User: Which surface of its target does this minibinder cover? The target is a MarR family transcriptional regulator from Leifsonia xyli subsp. xyli.

Target: MAEKLSPEDVSAWRGFLRWSETVVAAVAADLASRSSMSVSDFEVAARLAEADGLPQGELASSLEWSASRLSHQLKRMEQRQLIMREATGHGRALTVTLTPVGRSEFVAAAHVHAESVRAHFLDRLEDADRAVIRRGAAAGSAEATPNAGPVEGV

Starting binder: MDDDFLRGYNLIFQDRAFRAWKRQHERSKDRDNPEARRLLRLIEKALDRGDADAVREYMRQYRRLVFGR

Advisor: A mostly helical surface, with a nonpolar patch around target F42, A46 and A110 and an acidic stretch including E43, E50, E58 and E64. The binder's first helix lies across both, and its C-terminal end reaches target L54, P55 and E58. Every structure and outcome here is a computed prediction, and none comes from an assay.

User: What does F13Y do to the binder?

Advisor: Binder F13 rests against target F42, A46 and F106. The change is predicted to be harmless. Tyrosine keeps F42 and A46 but loses F106, so the patch seems to accept either ring. The working design keeps F13.

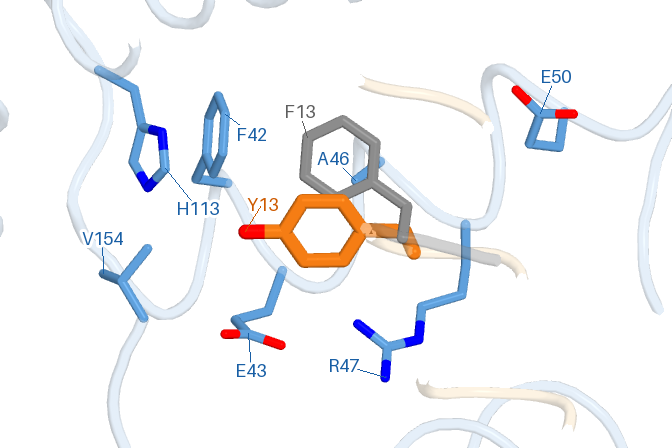
F13Y near target F42, A46 and H113, with the old side chain gray, the new one orange and target residues blue. The close-ups each come from a single predicted structure, whose polar contacts are dashed; a bond that most other predictions lack is treated as absent in the text.

User: What about F5D+L6V+E44Q?

Advisor: Binder F5 touches target A110, H111 and A114, L6 touches V107, and E44 grazes S141. The mutant underperforms in silico and is set aside. It has no reliable placement on the target, so its contacts are unknown, and no single change can be blamed.

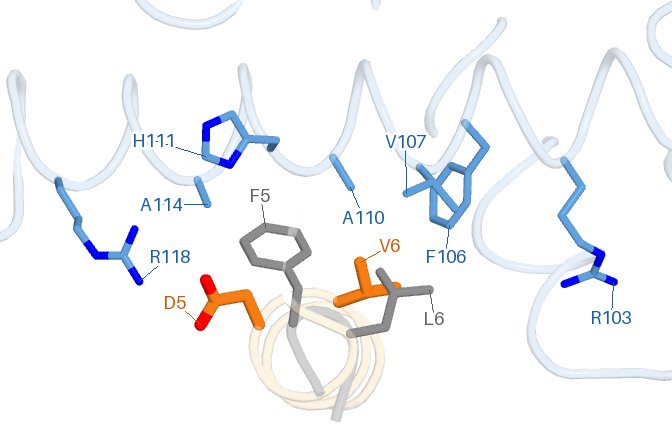
F5D+L6V beside target V107, A110, H111 and A114.

User: And R37Q?

Advisor: Binder R37, in the second helix, has no lasting target contact. Computed binding stays level, and the change is not kept. Although the binder shifts, glutamine makes no steady contact either, which may explain the indifference.

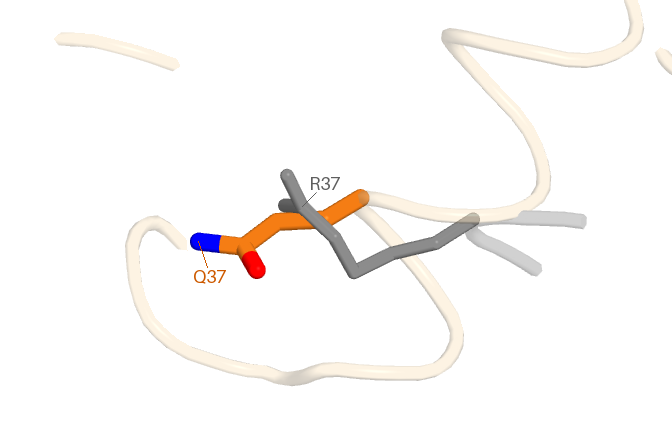
R37Q, with no target residue close enough to draw.

User: Does reversing a charge with K22E matter?

Advisor: Binder K22 sits in the first helix without a steady target partner. Predicted affinity is about the same, so K22 stays. Glutamate finds no partner either, suggesting that charge here matters little to the interface.

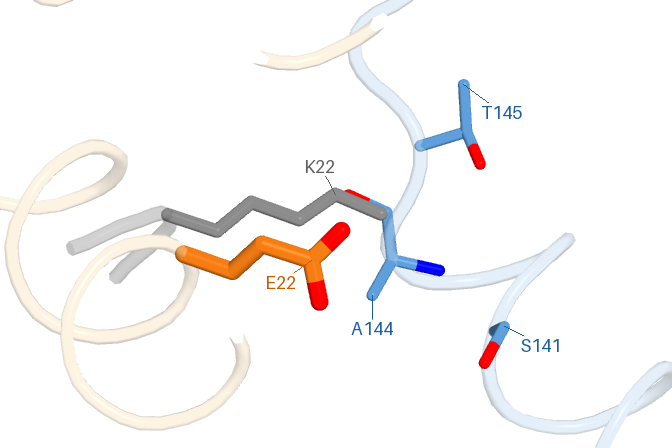
K22E near target S141, A144 and T145.

User: How does F5D+R7K+A17T fare?

Advisor: Binder F5 lies on target A110, H111 and A114, R7 has no stable contact, and A17 brushes S62. This mutant outperforms in silico and becomes the working design. D5 and K7 hold no steady contacts, while T17 lightly touches target R47 and S62. The binder moves: its Y9 gains target F42, its Q24 hydrogen-bonds to S61, and its F13 loses F106. No one change can take the credit, but the F5 ring appears dispensable in this combination.

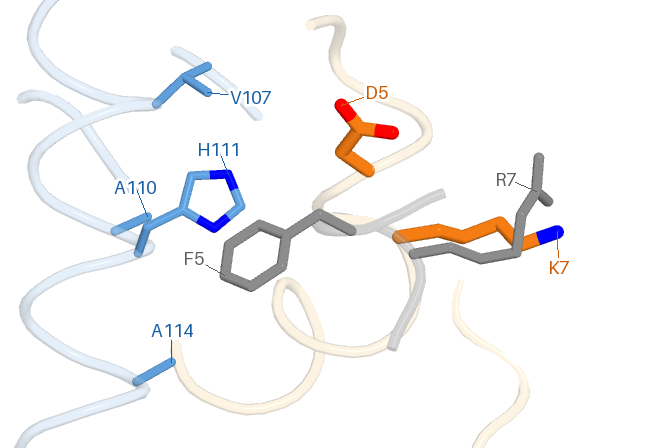
F5D+R7K beside target V107, A110, H111 and A114.

User: What happens with R63H?

Advisor: Binder R63, in the third helix, lies against target E58 and forms a salt bridge with it. Computed binding goes down, so R63 remains. Histidine still touches E58, but with a hydrogen bond replacing the salt bridge and the binder displaced. A shorter, mostly neutral ring may suit this acidic spot less well.

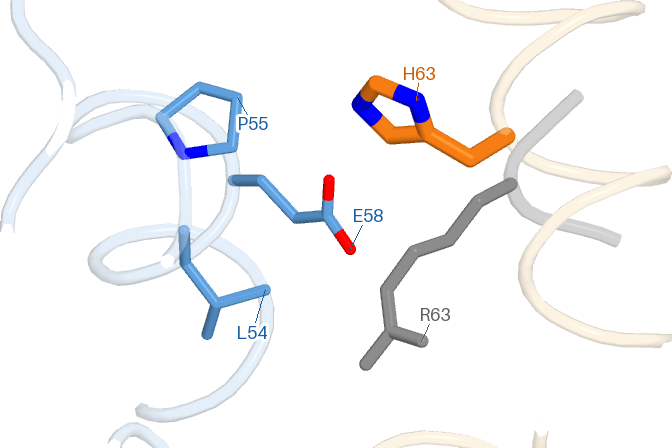
R63H near target L54, P55 and E58.

User: And M59L?

Advisor: Binder M59, also in the third helix, has no steady hold on the target. The mutant is predicted to bind more tightly, and L59 joins the working design. Leucine makes no lasting contact either, but the binder settles differently: its W21 now meets target S61 and S62, hydrogen-bonding to S61, while its R56 loses a salt bridge to E50. The effect is probably indirect, perhaps through packing between the binder's helices.

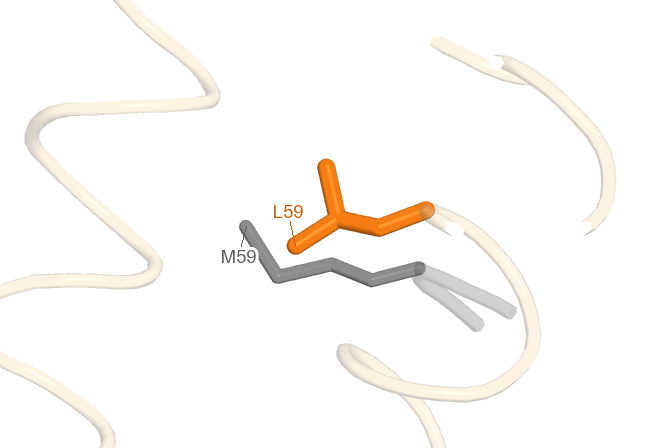
M59L, with no target residue within drawing range.

User: What comes of M1W+I12M+T17F?

Advisor: Binder M1 touches target V107, I12 has no regular partner, and T17 sits against S62. Predicted affinity decreases sharply, and all three changes are dropped. No dependable arrangement of the complex emerges. A bulky ring at 17 might crowd the interface, but the other changes could equally be responsible.

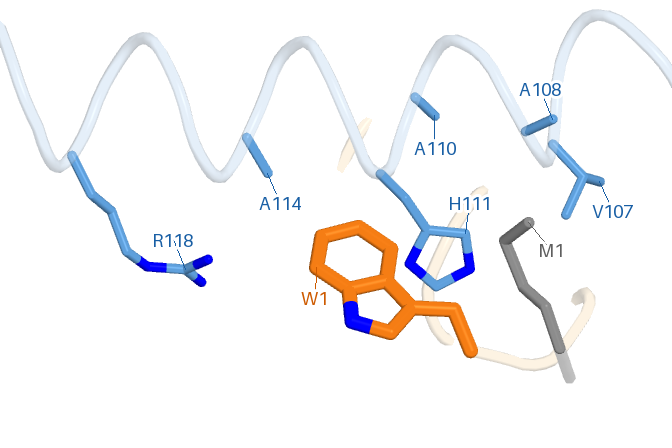
M1W near target V107, A110 and H111.

User: What about E26D?

Advisor: Binder E26 makes no persistent target contact. The change is predicted to be harmless but is not adopted. Aspartate keeps the charge and likewise has no partner. The binder shifts, and its R56 trades a salt bridge with target D52 for one with E50, apparently an even exchange.

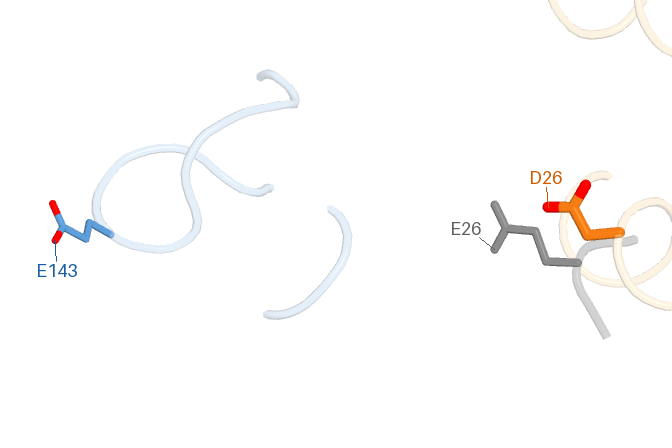
E26D near target E143.

User: And R41I?

Advisor: Binder R41, in the second helix, does not steadily engage the target. Computed binding hardly moves, and R41 stays. Isoleucine makes no lasting contact either, so the added hydrophobic surface presumably has nothing on the target to cover.

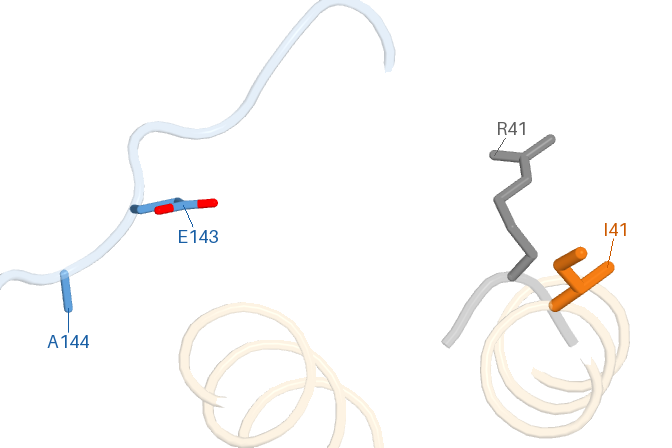
R41I near target E143 and A144.

User: How about R16K?

Advisor: Binder R16 forms a salt bridge with target E43 but lies close to the like-charged R47. The change is predicted to be helpful and enters the working design. Lysine keeps the salt bridge, nestles against R47 and hydrogen-bonds to the backbone of target G153. Its smaller charged group may reach E43 with less repulsion from R47.

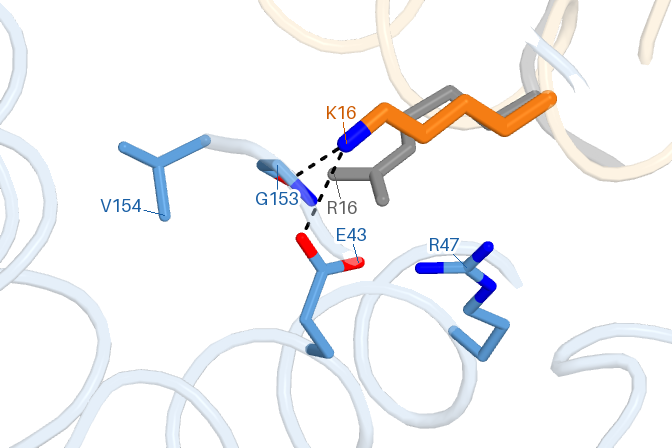
R16K among target E43, R47, G153 and V154.

User: What does G8F do?

Advisor: Binder G8 is in the first helix, with no steady target contact. The mutant is predicted to bind far more weakly, so glycine stays. Its position on the target is uncertain, and contacts offer no explanation. Possibly the large ring disturbs the binder's own packing.

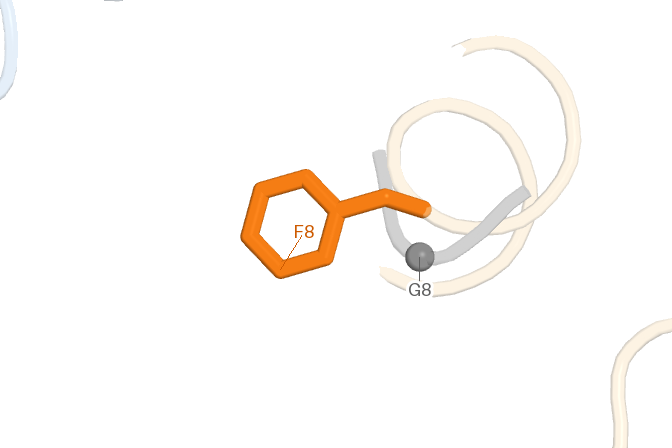
G8F laid onto the earlier design's pose, with no target residue near enough to draw.

User: And R56K?

Advisor: Binder R56 makes a salt bridge with target E50 and a hydrogen bond to its backbone. Predicted affinity holds steady, and R56 is retained. Lysine pairs with target D52 instead, and binder R69 gains a salt bridge to E58. Either neighboring acid seems a workable partner for a positive charge at 56.

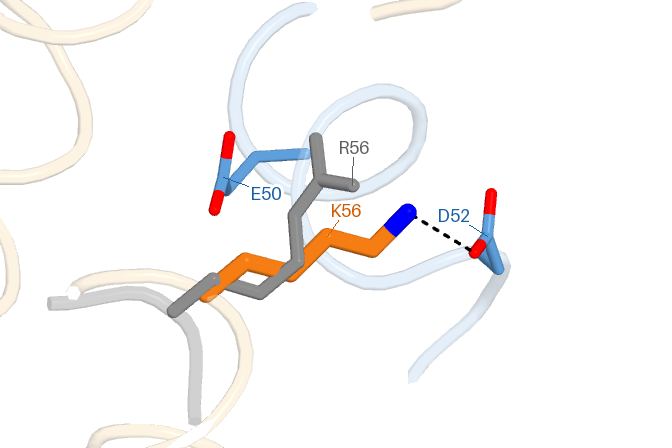
R56K beside target E50 and D52.

User: What happens with T17H?

Advisor: Binder T17 rests on target S62. Computed binding goes down steeply, leaving T17 in place. Histidine hydrogen-bonds to S62 and presses against R47, while binder K16 now sits close to R47's like charge. Despite the new contacts, a ring may be too large here, which would also fit the mutant containing T17F.

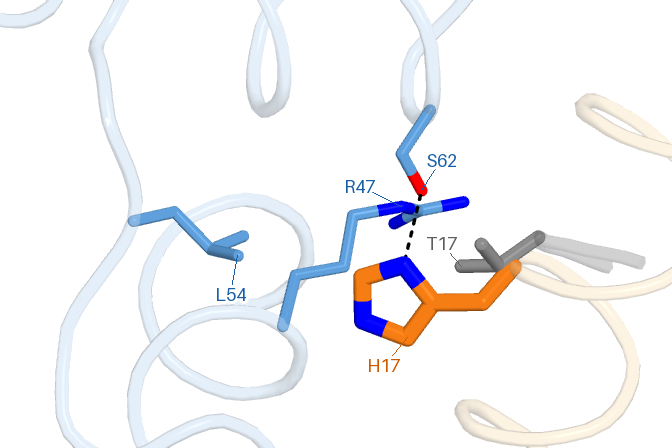
T17H among target R47, L54 and S62.

User: And R23Y?

Advisor: Binder R23 forms a salt bridge with target E64. The change is predicted to be harmful and is discarded. Tyrosine finds no steady partner, and the hydrogen bonds from binder K16 and R56 to the target's backbone also vanish. Losing the charge pair is the likeliest cause.

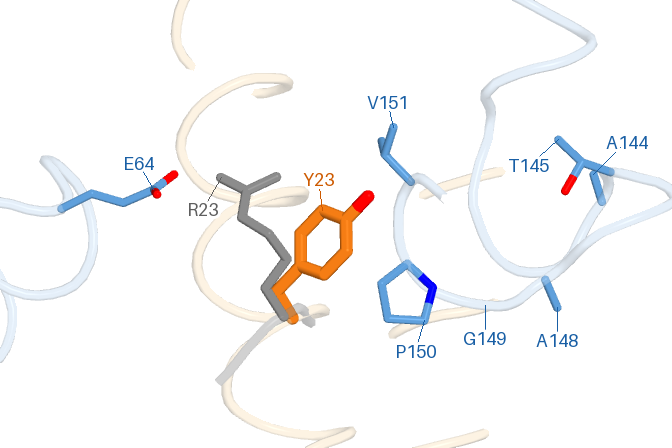
R23Y near target E64, A144 and T145.

User: What about A20V?

Advisor: Binder A20 tucks against target S62 and E64. The mutant underperforms in silico, so alanine stays. Valine retains only E64, while binder Y9's helix loses two other links, from W21 to target S61 and from K16 to G153. The branched side chain probably keeps the helix from sitting as closely.

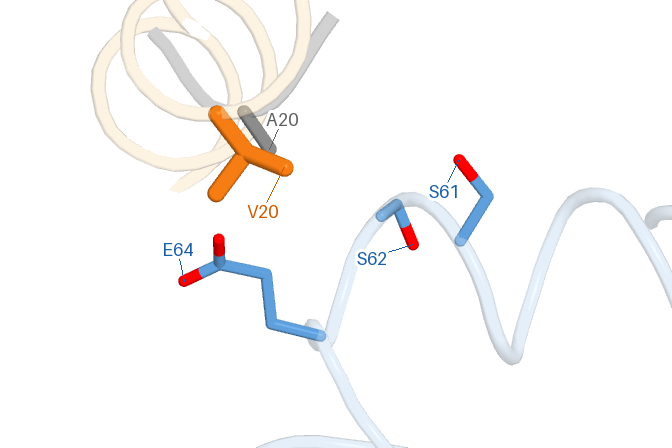
A20V beside target S61, S62 and E64.

User: How does R63Y fare?

Advisor: In the working design, binder R63 lies against target L54 and makes a salt bridge with E58. Predicted affinity decreases greatly, and the change is rejected. The mutant has no trustworthy bound position to inspect. Together with R63H, this suggests that the site prefers a flexible, positive side chain to a ring.

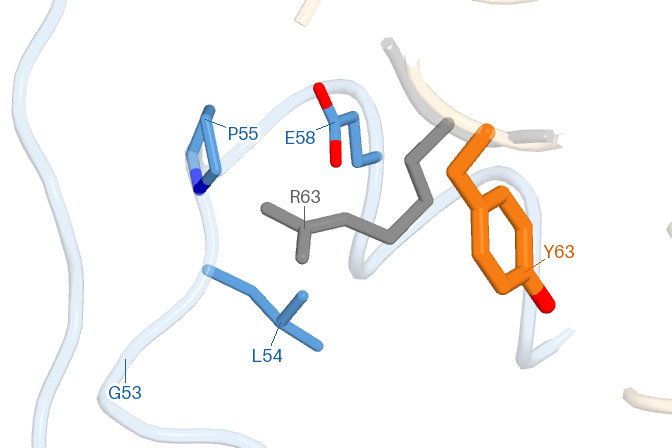
R63Y laid onto the earlier design's pose, near target L54, P55 and E58.

User: And W21Y?

Advisor: Binder W21 covers target S61 and S62 and hydrogen-bonds to S61. Computed binding goes up, and the working design takes Y21. Tyrosine touches both serines without that hydrogen bond. Binder Q24 now leans on S61, and R69 forms a salt bridge with target E58 as R63 loses its own. The smaller ring may let its neighbors fit better, and R63's charge pair appears replaceable.

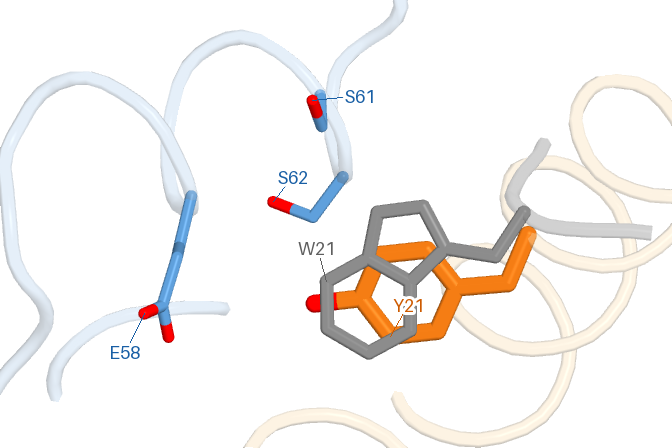
W21Y near target E58, S61 and S62.

User: Which design is best overall?

Advisor: The one carrying F5D+R7K+R16K+A17T+W21Y+M59L. It is predicted to bind far more tightly than the start, and its interface is modelled with confidence.

Final binder: MDDDDLKGYNLIFQDKTFRAYKRQHERSKDRDNPEARRLLRLIEKALDRGDADAVREYLRQYRRLVFGR

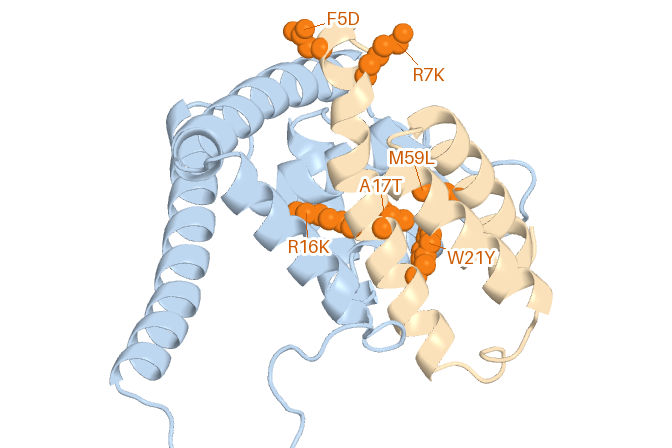
The whole final complex, with the target pale blue, the binder pale orange and side chains that differ from the start as orange spheres.

User: What does this target want from a binder?

Advisor: The predictions favor a first helix that brings aromatic rings to the nonpolar patch: binder Y9 against target A110, H113 and A114, and phenylalanine or tyrosine at 13 against F42 and A46. Polar N10 and Q14 meet target E50, though neither is varied here. Near target S61 and S62, the preference is for compact residues at binder 17 and 20, threonine and alanine in the best design, and tyrosine over tryptophan at 21, with Q24 alongside.

Positive side chains suit the target's acids: lysine at binder 16 for E43, arginine at 23 for E64, and arginine or lysine at 56 for E50 or D52. Binder R63, F67 and R69 cover the area around target L54, P55 and E58. Away from direct contact, leucine is favored over methionine at binder 59, while the substitutions at 22, 26, 37 and 41 make little difference.

The predictions argue against rings at binder 8, 17 and 63, valine at 20, and trading the charge at 23 for tyrosine.